Side-chain changes in a minibinder for an adenine methyltransferase

The target was an adenine methyltransferase from Actinomycetota, possibly a single domain of the protein.

Target sequence: MPVKSAAAAPPGGFTGAGGAAFSSARDDWETPAWLFSALDSEFHFTLDAASSDANAKCERHLTKRDDGLAADWGGERVWVNPPYGRGVGAWARKAAIEGAKPRTTVALLVAARTDTEWFLRYILGHAEIRLVRGRIRFELAGVAQGPAPFPSMVAVFGEGAAPGKVSSIANAAARGGKGAS

Starting binder, 67 residues: MESPAERRSPAAFKIALAIVKLLREALKRGRPPKGFDREDTERDLETLMKLMPEEPAEEIRRLFAAL

Predicted complex (target, then binder):
């Protein structure tokens, strides 16, 4: 069985290096603005399925009280940055199920834990994969925090996705400096 | 040989099959998948079966009942 900490997120990292260390115990980590903006320009999301009123990326959003795992996402273009604890597999399964519905797109941001049952069962072969270049800095109240202690990917299901395609995505503002080598 | 259900195997059938196969593998090991809830799983499978033709839906139903 995979080790929980590797799949769900490492235990707390270092502190002080540009903000709070990532922890799967928090459920208010916000998607970095650049990543959301890049994907939103392509998919035009209509629903944020795993949010709070304070951190939602879409006007229409589901909070913990609404229970996004139980909701019907059919007909929506859905952004999902789920809580990164033991329940990530349930979110991957939900994204795959909802993505099979007519006129539905789901973009799921998760750690690139390719050895997990949820990746192998629900993402591999079912989603288009965008590997995030570099380590993302999740935000709190719009402020970027320390780098995540894991690589990330975006899994895209449903309309507009090419299952099995793998590509990368990077922050365009940082690309010029990094590409100079 | 590819069956009629496989020729018309929409994403829904592939996901439903993945769910059932995971359960079968876990039961052979004597423990359920992490976070397993039977009612949630039945609900998910019913959602997926509504998205596929009757023949593949019946195949999923039969495979799940055999667990």
């Amino acid at each position: 069985m995979p080790v929980k900490s590797a799949a769900a997120a490492p235990p707390g990292g270092f502190t002080g290096a540009g903000g709070a260390a990532f922890s799967s115990a928090r459920d208010d980590w916000e998607t970095p603005a650049w990543l959301f903006s890049a994907l939103d320009s392509e998919f035009h999301f209509t629903l944020d399925a795993a949010s709070s009123d304070a951190n939602a990326k879409c006007e229409r959003h589901l909070t913990k009280r609404d229970d996004g795992l139980a909701a019907d996402w059919g007909g929506e273009r859905v952004w999902v940055n789920p809580p990164y604890g033991r329940g990530v597999g349930a979110w991957a399964r939900k994204a795959a199920i909802e993505g099979a519905k007519p006129r539905t797109t789901v973009a799921l941001l998760v750690a690139a834990r390719t050895d997990t049952e949820w990746f192998l069962r629900y993402i591999l072969g079912h989603a288009e994969i965008r590997l995030v270049r570099g380590r993302i800095r999740f935000e709190l109240a719009g402020v970027a925090q320390g780098p995540a202690p894991f690589p990330s990917m975006v899994a895209v299901f449903g309309e507009g996705a090419a299952p099995g395609k793998v590509s990368s995505i990077a922050n365009a503002a940082a690309r010029g400096g990094k590409g100079a080598s | 040989m590819e069956s009629p259900a496989e020729r018309r195997s929409p994403a829904a059938f592939k996901i439903a099959l993945a769910i059932v196969k995971l359960l079968r593998e876990a039961l052979k090991r004597g423990r359920p998948p992490k976070g397993f809830d039977r009612e949630d799983t039945e609900r998910d499978l019913e959602t997926l079966m509504k998205l596929m033709p009757e023949e593949p839906a019946e195949e999923i139903r039969r495979l799940f009942a055999a667990l």

All structures and effects on binding described here were computed, and none was measured.

The first candidate carried A11H in the binder's second helix, where the alanine grazed the target's A100. With this mutation present, the binder's hold was predicted to loosen, and the starting sequence remained the working design. The histidine also made only marginal contact with A100, so its larger, more polar ring apparently brought no useful interaction.

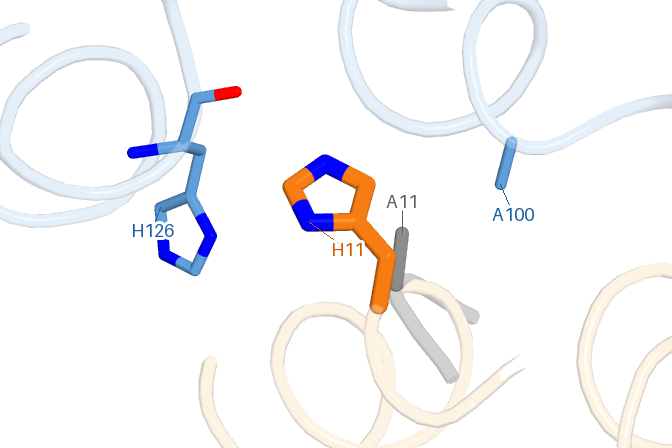
A11H near the target's A100 and H126, with the old side chain in gray, the new one in orange and target residues in blue. Here and below, any dashes link polar atoms that lie close in one sampled model; some don't hold up in repeat predictions, and the text doesn't count them.

The next candidate combined I15W and T47D. I15, in the second helix, lay against the target's A96 and H126, while T47, in the third, brushed its I97 and K101. This variant was expected to bind far more weakly than the working design and was set aside. It could not be placed on the target with confidence. Tryptophan may have been too bulky, or aspartate poorly suited to the neighborhood of a nonpolar isoleucine, but the two effects could not be separated.

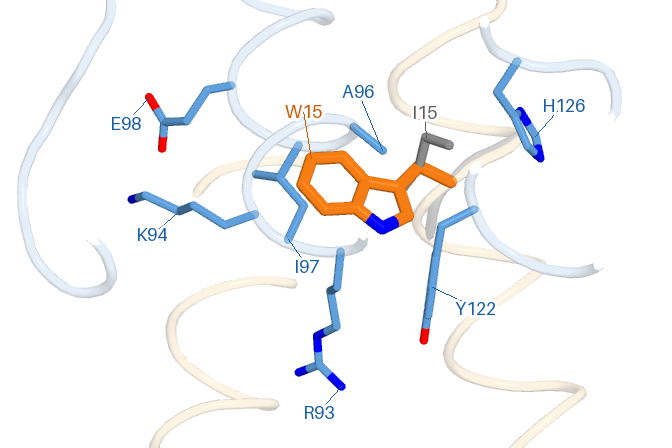
I15W, with the variant laid onto the earlier design's pose, near the target's A96, I97, Y122 and H126.

K21E reversed the charge of a second-helix residue that lay just within reach of the target's R121. Predicted binding rose, and the mutation entered the working design. The glutamate's contact with R121 was just as slight. The likely benefit was electrostatic, since exchanging a positive charge for a negative one near an arginine can help without close pairing.

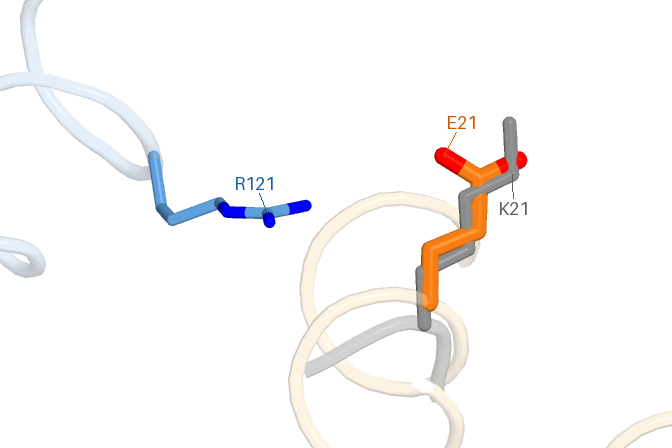
K21E beside the target's R121.

I19A shortened a second-helix side chain that rested against the target's R93 and Y122. The predicted effect was a large loss of affinity, and isoleucine was kept. Alanine scarcely reached either residue, and the binder's T41 lost its hydrogen bond to R93. New contacts appeared, with the binder's I15 meeting Y122, its E21 forming a salt bridge with R121 and its G35 backbone hydrogen bonding to R93. These evidently did not make up for the missing nonpolar bulk.

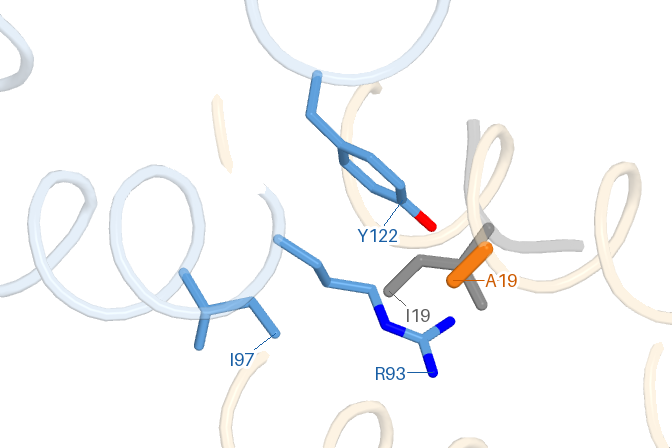
I19A with the target's R93, I97 and Y122.

A11I placed a branched, nonpolar side chain where the working design's alanine sat against the target's A100. The modelled hold loosened, and the mutation was dropped. Isoleucine lay against A100 much as alanine had, so the contacts did not explain the loss. Together with the histidine result, it suggested a preference for a small residue here.

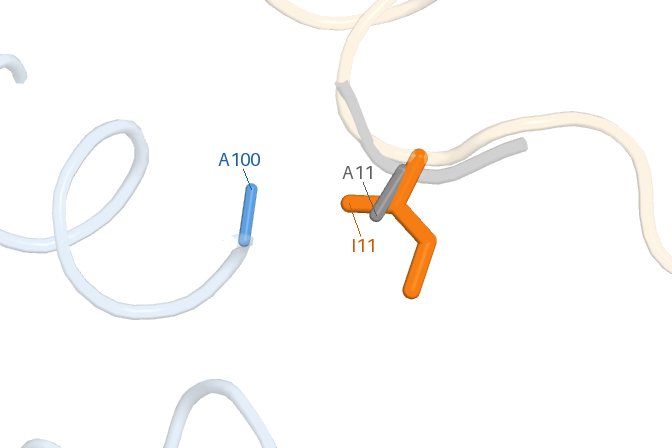
A11I next to the target's A100.

I19M exchanged the isoleucine lying against the target's R93 and Y122 for a longer, unbranched side chain. The variant was expected to bind much more weakly and was not taken forward. Methionine nevertheless kept both contacts and reached the target's I97, while the binder's F36 met R93 and its T47 met I97. Added contact was thus no guarantee of a better prediction. The site may have depended on the compact shape of isoleucine, which neither alanine nor flexible methionine reproduced.

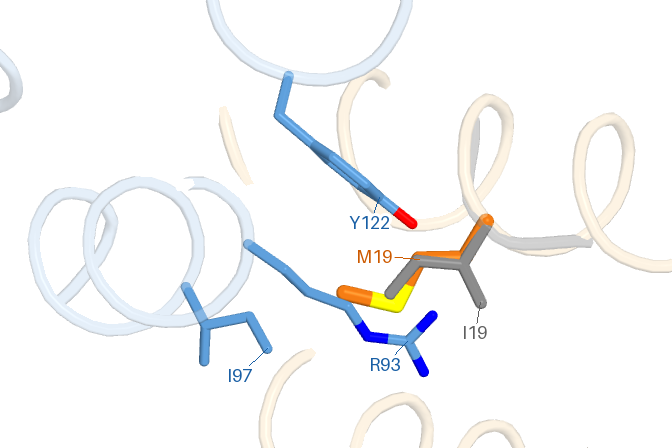
I19M among the target's R93, I97 and Y122.

Another candidate paired A11Y with L48W. The alanine adjoined the target's A100, and the leucine, in the third helix, leaned on its I97. Given these mutations, predicted binding dropped steeply, and neither was retained. No reliable bound arrangement emerged. Two large aromatic rings may have crowded the interface, though the share of each was unknown.

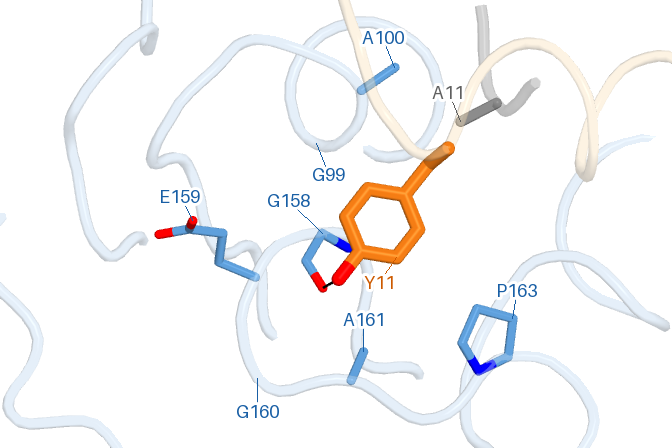
A11Y with the target's G99, A100, residues G158 to A161 and P163.

D44N removed the charge from a third-helix aspartate that formed a salt bridge with the target's R93 and lay against both R93 and I97. This greatly weakened the computed affinity, and aspartate stayed. Asparagine still touched I97, but the salt bridge was gone, as was the hydrogen bond from the binder's T41 to R93. Because the two side chains are nearly the same size, the result pointed to the negative charge as the important feature.

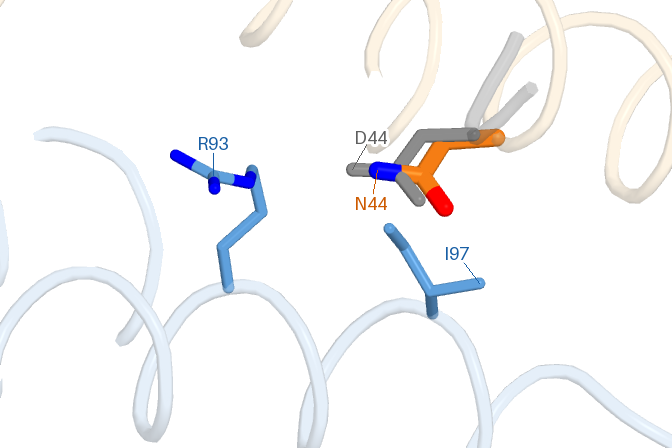
D44N beside the target's R93 and I97.

L48K introduced a positive charge in place of the leucine resting on the target's I97. With lysine present, the binder's hold was predicted to loosen greatly, so the working design was unchanged. The variant had no dependable position on the target. Lysine probably made a poor partner for I97, since covering a nonpolar surface with a charged side chain tends to deprive the charge of water.

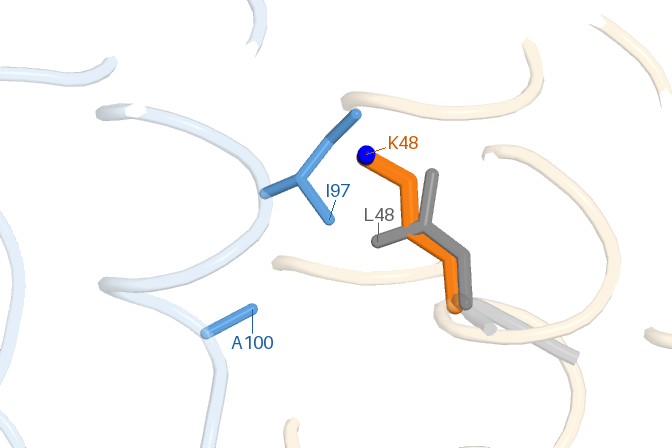
L48K, with the variant laid onto the earlier design's pose, near the target's I97 and A100.

D44V put a small nonpolar residue in place of the aspartate that paired with the target's R93 and touched I97. Much weaker binding was expected, and the candidate was discarded. Its placement on the target was uncertain. Valine could in principle have suited I97, but like asparagine it offered no charge to complement R93.

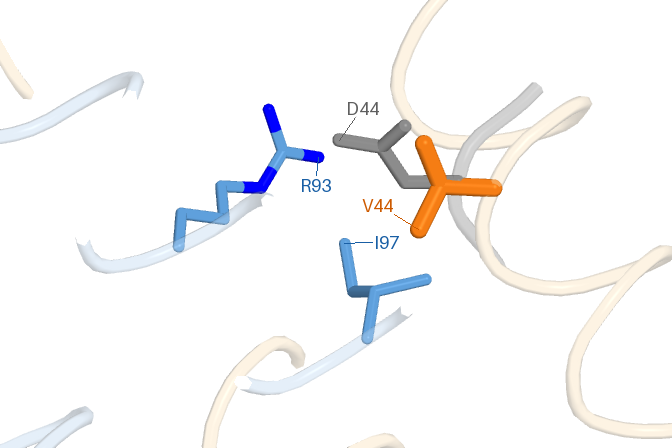
D44V with the target's R93 and I97.

I19E and E21A were tried together. The isoleucine lay against the target's R93 and Y122, and the glutamate was at the edge of contact with its R121. Predicted binding fell sharply, and both mutations were left behind. E19 formed a salt bridge with R93 and a hydrogen bond to Y122, whereas A21 made no lasting contact. The binder also lost the salt bridge from its E25 to R121 and the hydrogen bond from its T41 to R93. The new polar bonds may have been a poor exchange for isoleucine's nonpolar fit, but removal of the charge at position 21 could also have contributed.

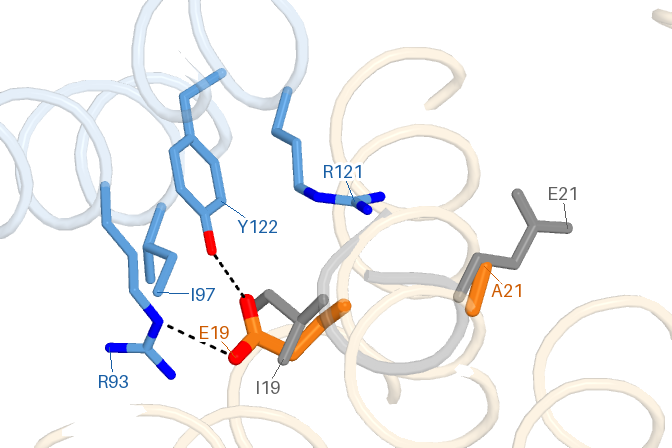
I19E and E21A with the target's R93, I97, R121 and Y122.

F36V reduced the size of a binder loop residue that had no consistent contact with the target. The modelled affinity improved, and V36 joined E21 in the working design. Valine lightly touched the target's R93 and Y122, and the binder's I19 and T47 both came against I97. The smaller loop residue may have let the helices settle more favorably. The hydrogen bond from the binder's T41 to R93 disappeared here too, suggesting that it was dispensable and had not by itself caused the earlier losses.

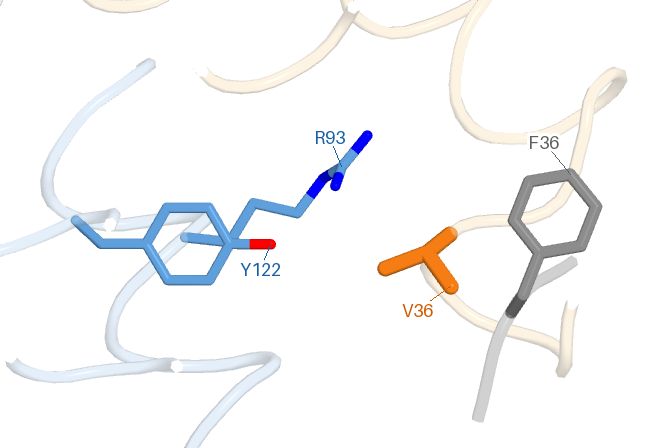
F36V near the target's R93 and Y122.

L22Q and L23F changed adjacent residues in the second helix. L22 lay against the target's R121 and Y122, while L23 made no persistent contact. With the pair present, the hold was predicted to tighten, and both were carried forward. Q22 preserved leucine's contacts and added hydrogen bonds to the target's R93 and Y122, while F23 stayed clear of the target. The binder's I15 gained contact with I97 and its A18 and I19 with Y122, although T47 lost touch with I97. Glutamine's polar amide plausibly suited the arginine and tyrosine, but phenylalanine might have helped through the binder's own fold, so neither mutation could be credited alone.

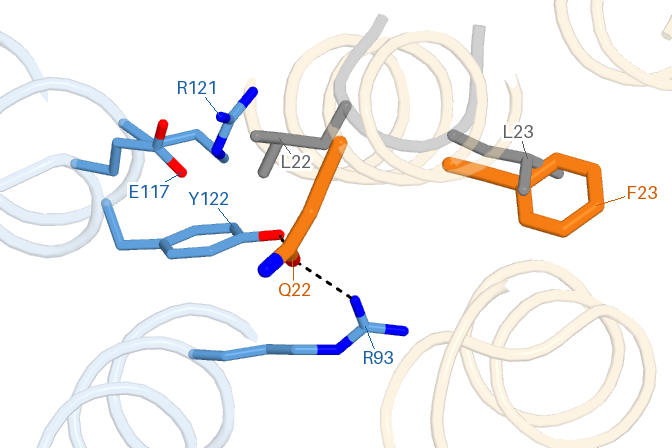
L22Q and L23F with the target's R93, E117, R121 and Y122.

D44E lengthened the acidic side chain that bridged to the target's R93 and rested on I97. This variant was expected to bind more weakly than the working design and was not adopted. Glutamate kept both interactions, and the predicted loss was milder than those with asparagine or valine. Charge seemed to matter most, with the shorter aspartate perhaps holding it in a better position.

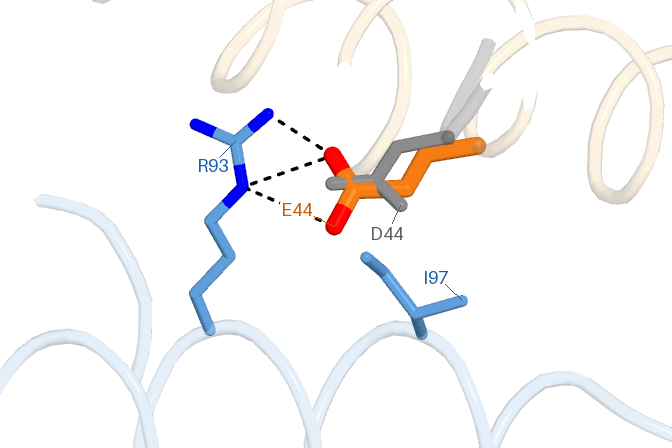
D44E beside the target's R93 and I97.

E21D shortened the glutamate that only skimmed the target's R121. Predicted binding stayed about level, and the working design kept E21. Aspartate formed a salt bridge with R121, yet this brought no clear advantage. The result fitted the idea that the general charge at this position mattered more than a particular pairing.

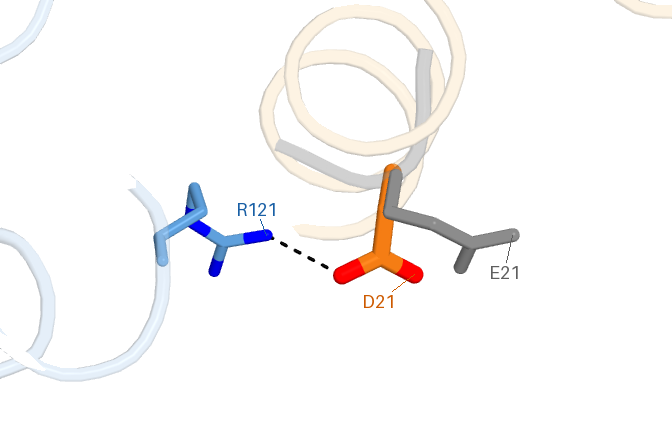
E21D beside the target's R121.

D44M replaced the aspartate that paired with the target's R93 and touched I97 with a long, neutral side chain. The computed affinity was greatly weakened, and aspartate was retained. Methionine lay against both residues but could form no salt bridge, and the binder shifted on the target. As with the other neutral replacements, the missing charge was the likely cause.

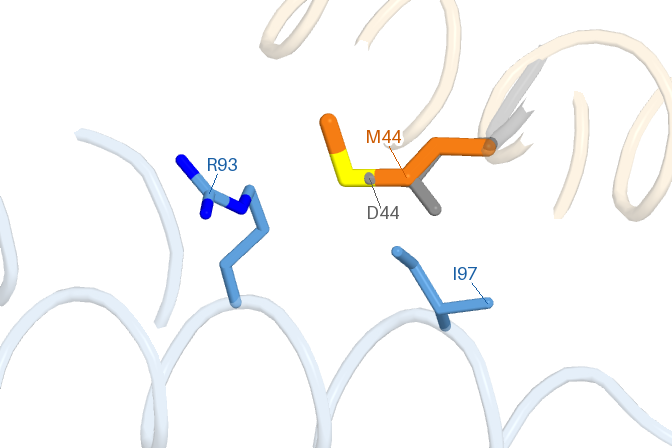
D44M with the target's R93 and I97.

R29K exchanged one positive side chain for another in the second helix, where the arginine formed a salt bridge with the target's E117. With lysine present, the predicted hold was about the same, and R29 stayed. Lysine made no sustained contact with the target, which suggested that the salt bridge had contributed little.

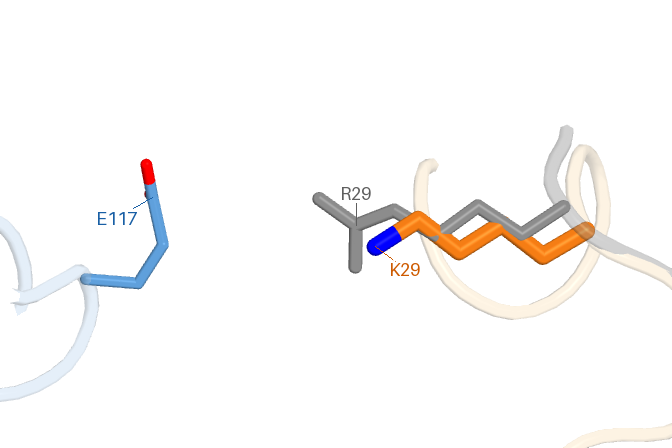
R29K near the target's E117.

The best design overall carried K21E, L22Q, L23F and F36V. It was predicted to bind far better than the starting design, and its interface was modelled with confidence.

Final binder: MESPAERRSPAAFKIALAIVEQFREALKRGRPPKGVDREDTERDLETLMKLMPEEPAEEIRRLFAAL

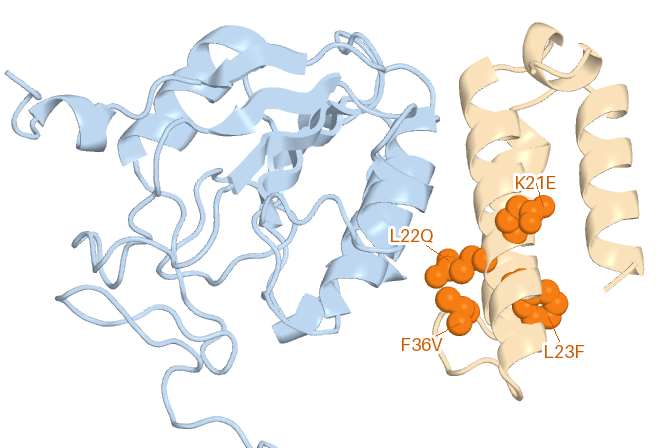
The whole final complex, with the target in pale blue, the binder in pale orange and side chains that differ from the start as orange spheres.

The predictions favored a binder that covered the target's helical surface around A96, I97, A100 and Y122 with well-fitted nonpolar side chains while supplying a negative charge to R93. On the binder, this meant isoleucine at position 19, leucine at 48 and an acid at 44, preferably aspartate. I15 and A18 extended the nonpolar surface, although I15 was changed only in combination and A18 not at all. The binder's L51 against the target's A100 and K101, and its K14 at the G125 backbone and H126, were also untested.

Around this center, the predictions favored a small residue at binder position 11, either acid at 21 near the target's R121, and valine over phenylalanine at 36. Glutamine at 22, hydrogen bonded to the target's R93 and Y122, was favored in company with phenylalanine at 23, while position 29 accepted arginine or lysine. The changes to avoid, by the same predictions, were neutralizing position 44, shrinking or reshaping 19, placing a positive charge at 48 and enlarging 11. Both candidates that brought large aromatic residues into the contact surface also fared poorly, and an extra contact or salt bridge was not in itself a sign of stronger predicted binding.